Mutating a nanobody against peptide deformylase

The target is peptide deformylase from Katanobacteria, an enzyme that removes the formyl group from newly made proteins. The site combines hydrophobic side chains, exposed loop backbone and the enzyme's C-terminal tail.

Target sequence: MIRKILTGNNKILRTPSKEVVFPLSKEAKESLEDLLETVKTQKDPEGQGLAAPQIGKSLGIFVMQKDKVYREAINPKIIKKSKETNFFTLGKDKCILEGCLSVPDVYGELERPYKVEVTYFDKRGKEIKETLEGMASICFQHEFDHLEGVLFIDKVLEQGGKLFEIEGENWKEIIL

Starting nanobody: EVQLVESGGGLVQAGGSLRLSCVASGISLNSPLLAWYRQPPGNERDWVATIFREYDTYADSVKGRFTVSRDNAKNTLYLQMNSLEPEDTATYYCWDYDHNIWGQGTLVTVSS

Modelled complex:
Amino acid sequence: MIRKILTGNNKILRTPSKEVVFPLSKEAKESLEDLLETVKTQKDPEGQGLAAPQIGKSLGIFVMQKDKVYREAINPKIIKKSKETNFFTLGKDKCILEGCLSVPDVYGELERPYKVEVTYFDKRGKEIKETLEGMASICFQHEFDHLEGVLFIDKVLEQGGKLFEIEGENWKEIIL
Amino acid sequence: EVQLVESGGGLVQAGGSLRLSCVASGISLNSPLLAWYRQPPGNERDWVATIFREYDTYADSVKGRFTVSRDNAKNTLYLQMNSLEPEDTATYYCWDYDHNIWGQGTLVTVSS
Repeated sequence: MIRKILTGNNKILRTPSKEVVFPLSKEAKESLEDLLETVKTQKDPEGQGLAAPQIGKSLGIFVMQKDKVYREAINPKIIKKSKETNFFTLGKDKCILEGCLSVPDVYGELERPYKVEVTYFDKRGKEIKETLEGMASICFQHEFDHLEGVLFIDKVLEQGGKLFEIEGENWKEIIL
Repeated sequence: EVQLVESGGGLVQAGGSLRLSCVASGISLNSPLLAWYRQPPGNERDWVATIFREYDTYADSVKGRFTVSRDNAKNTLYLQMNSLEPEDTATYYCWDYDHNIWGQGTLVTVSS
């Protein structure tokens, strides 16, 4: 089912999600399907990821695109974060601005660890351990934050980064 | 004349609560970005909380303890501070992005 994406002061967006128990409940299975169907409807730009809280489900689940394929991440954890950030590694001006389906028409400059070591489970309950870097690392951290009730604008504002608002084809910079 | 005036600061024991107010005159507090900052003694100004459009955002150090809100009828921005800690001691300022104006600050002192 394609779901409405929550925005604004929605409480579920701001509440840490619950850990999922295996074997997957009916709700968890349906949430995975709904996340995939919902994120795939996003065009211009393509949806890079979607977390369960964004569709009103307090579950430790997200989906994200990696190598043009959507993958499920259940009960994700970040084990290590690199000292080097995207700003340091790529140069601030070359980093992609973060955006979020739950914060429409807003983008931000956000410094994050460039590389992360993560664990998560797939839908069959197999544990996956991997190291992500670059865009995949940024996307994983973004979706992981949703499971903690954190929006990317929280982190942009805390580090004093730039926010941009889009009105039609026009961009308005907010300098903090 | 356009100004922001903070009030509600004072001396409070650790674990206590205070509610700060920031009243605007000469403008309406309907800006898409309104914020609270604080300056601890001898330190730089730190971000505390922001209302950005319909989103309430908080620094990690105050999340769960502080609540930002606005009352358009009273033209006032609020900061409810609960479970205060000595580290919260600072001068608190409100800020309106659209008009780029700051209040003059209100001092909060949290005793151990």

All structures and binding outcomes here come from computation, not experiment. Numbering is sequential along each chain rather than by an antibody scheme. Each nanobody mutant is built from and compared with the reference, the best design so far, initially the starting sequence.

What happens with E to R at position 54 and Y to R at positions 55 and 97?

Prediction: Binding is weaker. In the reference, binder E54 hydrogen-bonds to target N9, binder Y55 lies against target V103, L151 and I153, and binder Y97 touches target I174. The mutant cannot be placed reliably, and no single arginine can be blamed.

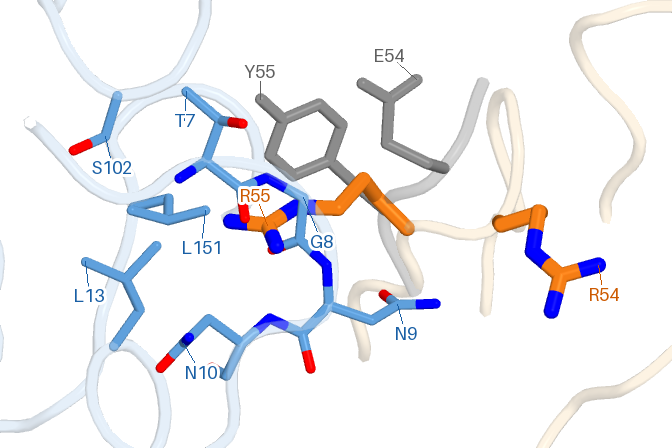
E to R at 54 and Y to R at 55, overlaid on the reference pose, with old side chains gray, new ones orange and target residues, including G8, N9 and S102, blue. Here and below, any dashes link polar atoms that lie close in one sampled model; the description keeps to bonds found in a majority of the models.

What does Y to V at position 55 do alone?

Prediction: The modelled interaction gets weaker. Besides packing, this CDR2 tyrosine hydrogen-bonds to the backbone of target G8 and S102. Valine lacks the hydroxyl and is probably too short to fill the space, though its placement is uncertain.

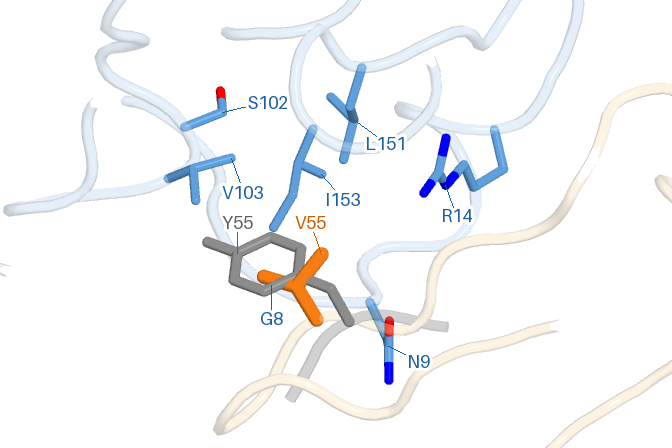
Y to V at 55, near target G8, S102 and V103.

How about Y to L at positions 55 and 97, with D to E at position 98?

Prediction: The mutant comes out behind. Leucines remain hydrophobic but cannot reproduce either tyrosine's side-chain hydrogen bonding, while binder D98 only grazes target K172 to begin with. No dependable pose emerges, and the three effects cannot be separated.

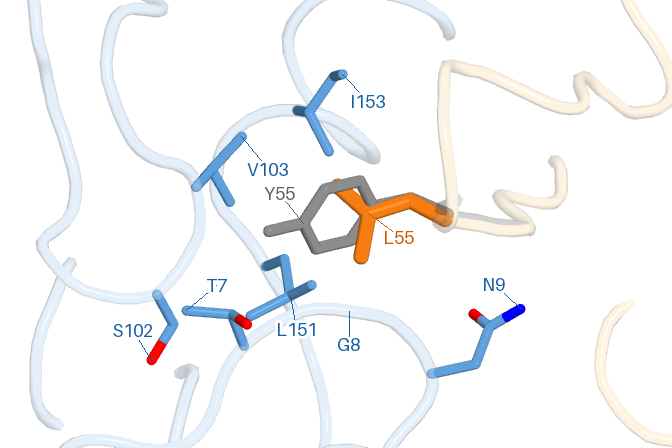
Y to L at 55, near target V103, L151 and I153.

What follows from F to V at position 52?

Prediction: The nanobody is less likely to bind, by the model. Binder F52, in CDR2, rests against target V106, L163, E165 and I174. Valine may have too little reach, but there is no trustworthy pose to confirm this.

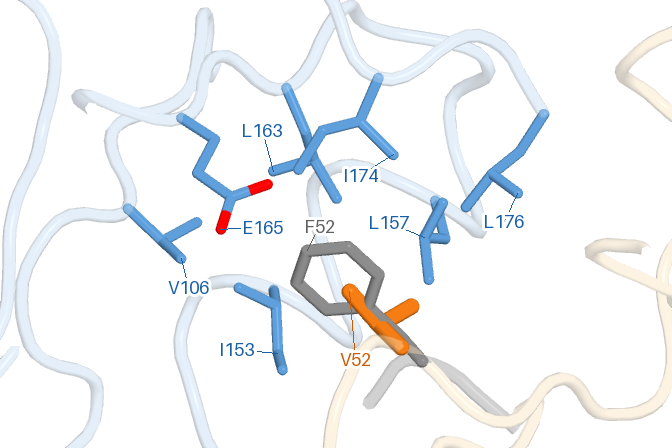
F to V at 52, near target V106, L163 and I174.

How does Y to H at position 55 fare?

Prediction: Expected binding is weaker. Histidine keeps a ring, but a smaller, more polar one, which plausibly suits target V103, L151 and I153 less well. Its own contacts remain unresolved.

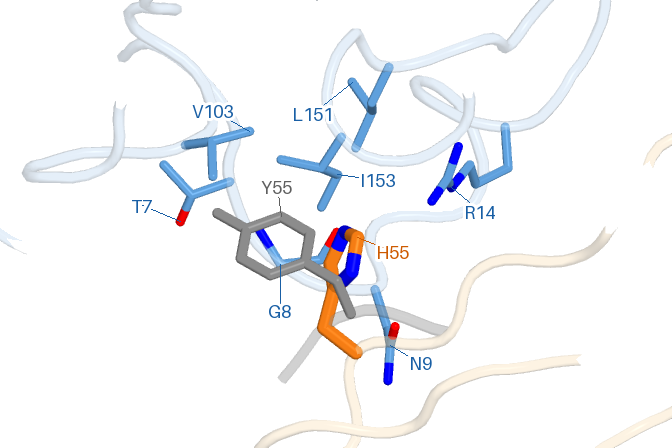
Y to H at 55, overlaid on the reference pose near target V103, L151 and I153.

What about T to V at position 57?

Prediction: This is a predicted gain, and the mutant becomes the reference. Both side chains sit against target I153, D154 and L157. Valine swaps a hydroxyl for a methyl with little change in shape, probably matching this CDR2 position better to a largely hydrophobic helix surface.

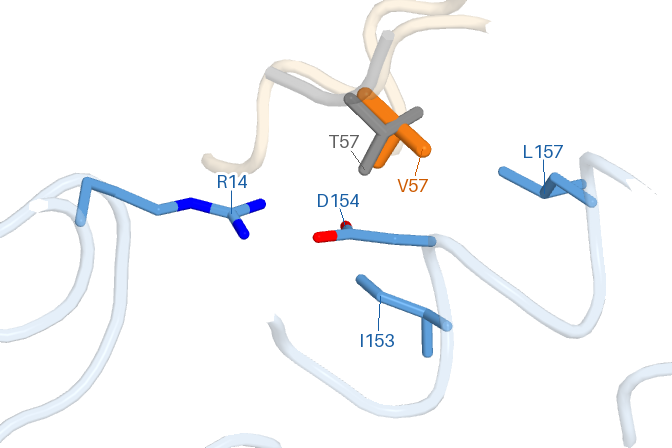
T to V at 57, near target I153, D154 and L157.

What is the effect of Y to F at position 55?

Prediction: The modelled interaction weakens. The ring still meets target G8, V103, L151 and I153, but the hydrogen bonds to the backbone of target G8 and S102 disappear. Only the hydroxyl is removed, which suggests that those bonds matter beyond the packing.

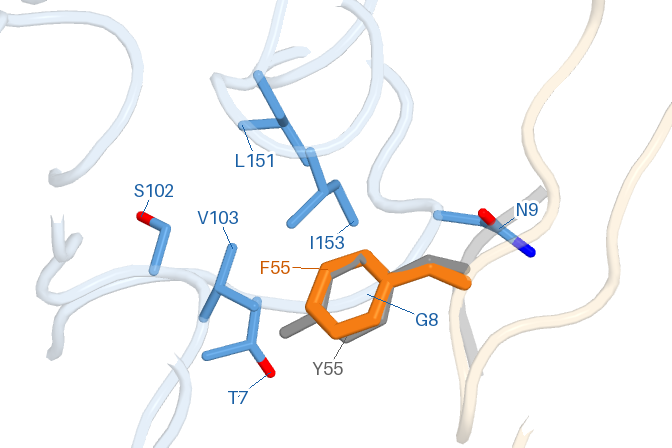
Y to F at 55, near target G8, S102 and V103.

What does P to I at position 32 bring?

Prediction: The mutant comes out ahead and is the new reference. Proline at this CDR1 position has no lasting target contact, whereas isoleucine reaches target E165 and I174. The added packing seems to outweigh binder F52 losing touch with target E165.

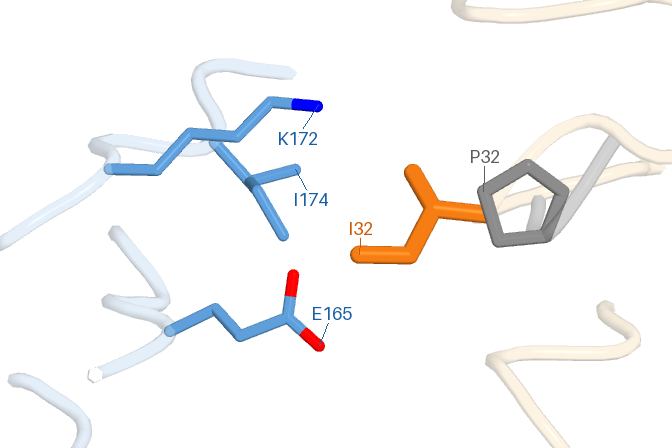
P to I at 32, near target E165 and I174.

What if S to T at position 28, F to L at position 52 and Y to F at position 55 come together?

Prediction: The result is a large predicted loss. Binder position 28 stays out of steady contact. Binder L52 trades target V106, L163 and I174 for I153, and binder F55 lacks the tyrosine's hydrogen bonds. Among other shifts, binder L33 leaves target L176. The missing hydroxyl probably contributes, but its share is unknown.

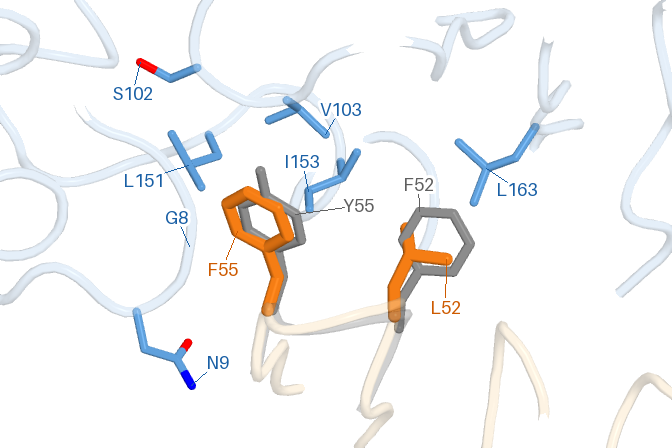
F to L at 52 and Y to F at 55, near target S102, I153 and L163.

How does D to E at position 98 do by itself?

Prediction: Computed binding is about the same, so the reference keeps D98. This CDR3 aspartate only brushes target K172, and glutamate preserves the charge without finding a steady partner.

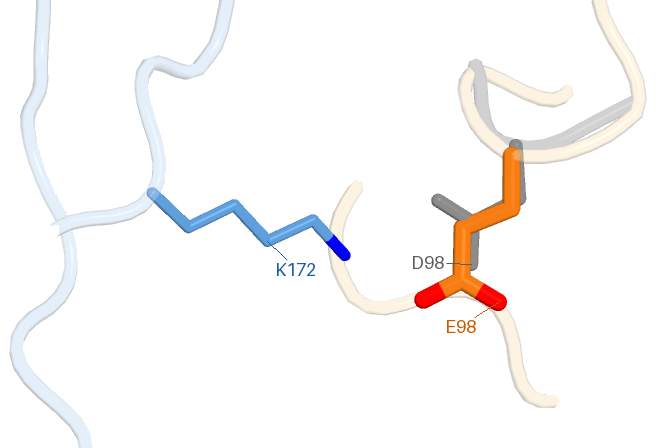
D to E at 98, with target K172.

What comes of S to T at position 28, Y to F at position 55 and D to N at position 56?

Prediction: Binding is less likely, by the model. Binder T28 gains no steady contact, and F55 again forfeits the hydroxyl's bonds. Binder N56 retains backbone hydrogen bonds with target N9 and R14 but loses the aspartate's additional bond and packing with N9. Either CDR2 mutation could contribute.

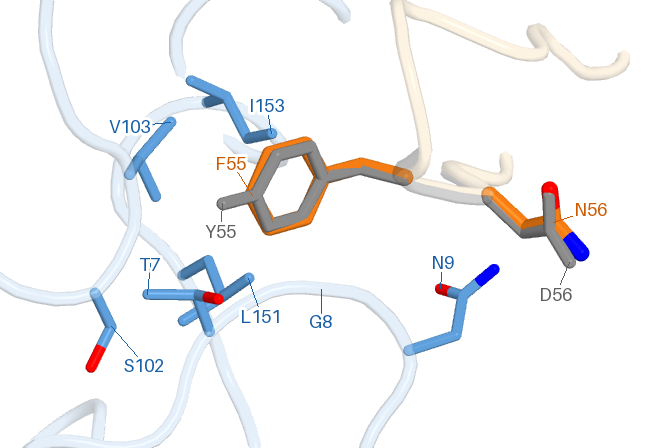
Y to F at 55 and D to N at 56, near target G8, N9 and S102.

And R to E at position 53, V to L at position 57 and W to M at position 95?

Prediction: Modelled binding is far weaker, with no reliable pose. Binder R53 forms a salt bridge with target E165, which glutamate would tend to repel. Leucine may crowd the target helix, and methionine may cover target L176 less well than tryptophan. None of these possibilities is isolated.

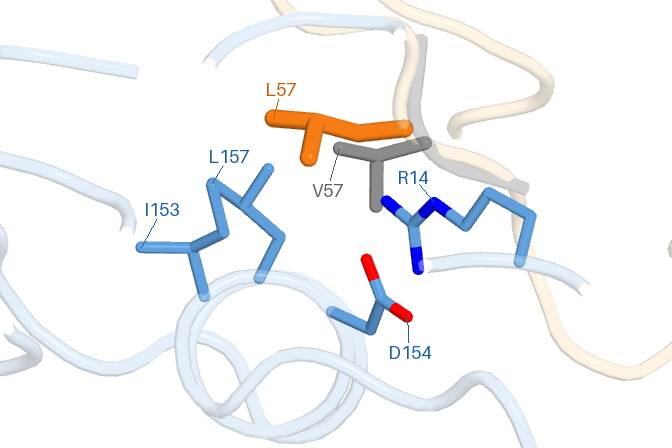
V to L at 57, near target I153, D154 and L157.

Where does D to S at position 98 lead?

Prediction: The mutant falls far behind. Serine loses the faint contact with target K172. Elsewhere, binder R53 loses its salt bridge to target E165, and binder Y55 picks up target T7. Removing the negative charge may matter, but the contacts do not readily explain so large a drop.

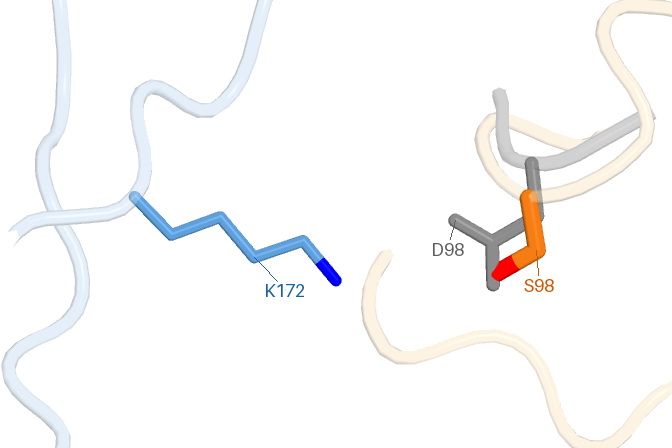
D to S at 98, with target K172.

What happens with R to P at position 53, E to P at position 54 and Y to D at position 55?

Prediction: The modelled interaction gets much weaker, and the pose is uncertain. In the reference, this stretch hydrogen-bonds to target G8, N9, S102 and P104. Consecutive prolines could distort the loop, while aspartate would bring charge to a hydrophobic patch.

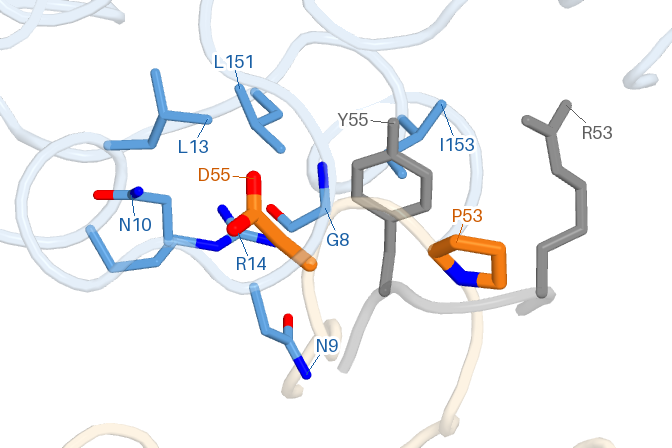
R to P at 53 and Y to D at 55, overlaid on the reference pose near target G8, N9 and L151.

How about F to L at position 52, R to K at position 53 and Y to S at position 97?

Prediction: Computed binding is stronger, and all three mutations enter the reference. Binder L52 leaves target V106, L163 and I174 for I153. Binder K53 keeps the bond to the backbone of target P104 but not the salt bridge. Binder S97 gives up packing against target I174 while still bonding to the I175 backbone.

Nearby, binder L33 moves from target L176 to I174, and binder W95 gains a hydrogen bond to the backbone of target I175. The combination may seat the target's tail better, but no one mutation earns the credit.

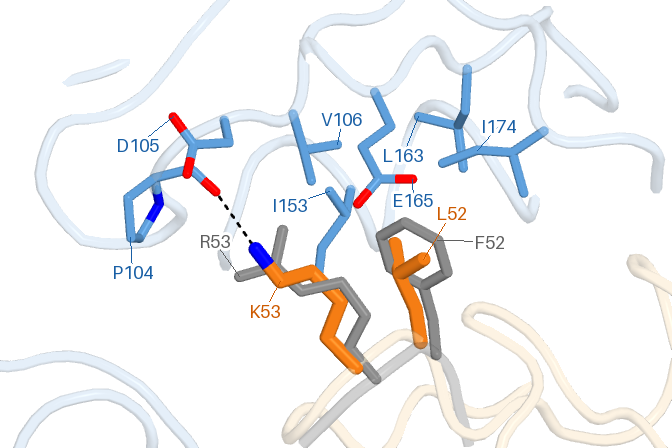
F to L at 52 and R to K at 53, near target P104, I153 and E165.

What does S to F at position 97 do?

Prediction: This is a predicted loss, so serine stays. Phenylalanine lies against target I174, but binder positions 95 and 97 both lose their bonds to target I175, and binder L33 parts from target I174. Binder K53 exchanges its bond to target P104 for a salt bridge with E165. The ring appears to displace more useful contacts than it adds.

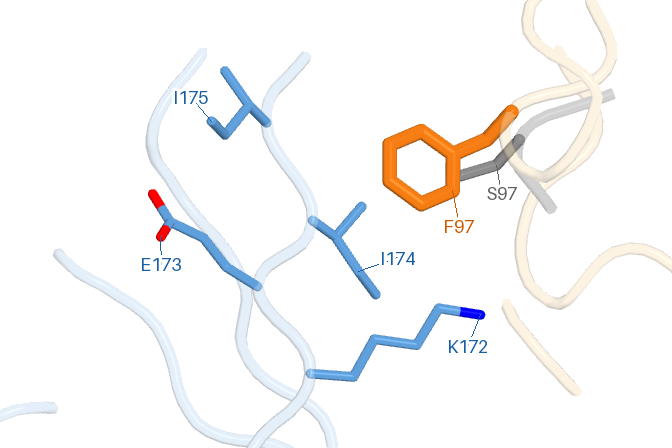
S to F at 97, near target I174 and I175.

The best design overall carries P to I at 32, F to L at 52, R to K at 53, T to V at 57 and Y to S at 97. Its predicted binding is far stronger than the starting nanobody's, and its interface is modelled with confidence.

Final sequence: EVQLVESGGGLVQAGGSLRLSCVASGISLNSILLAWYRQPPGNERDWVATILKEYDVYADSVKGRFTVSRDNAKNTLYLQMNSLEPEDTATYYCWDSDHNIWGQGTLVTVSS

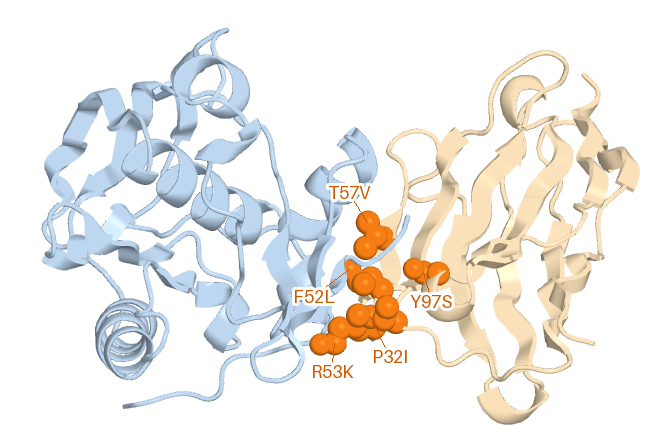
The final complex, with the target pale blue, the binder pale orange and side chains that differ from the start as orange spheres.

For this target, the predictions favor a binder centered on CDR2. Tyrosine at 55 supplies both a ring for hydrophobic packing and a hydroxyl for the backbone of target G8 and S102. Beside it, binder E54 and D56 hydrogen-bond to target N9. Aliphatic side chains are favored at 57, where valine meets the target helix alongside binder W47 and T50, and at 32, where isoleucine reaches target I174. Binder L52, K53 and S97 are favored as a set, with W95 and S97 bonding to the backbone of the target's tail. An acidic residue suits position 98, where aspartate forms a salt bridge with target K172 in the final model.

The predictions argue against replacing binder Y55, even with phenylalanine, and against valine at 52, serine at 98 or phenylalanine in place of S97. Charge reversals and prolines at 53 and 54 also fare poorly, though they appear only alongside other mutations.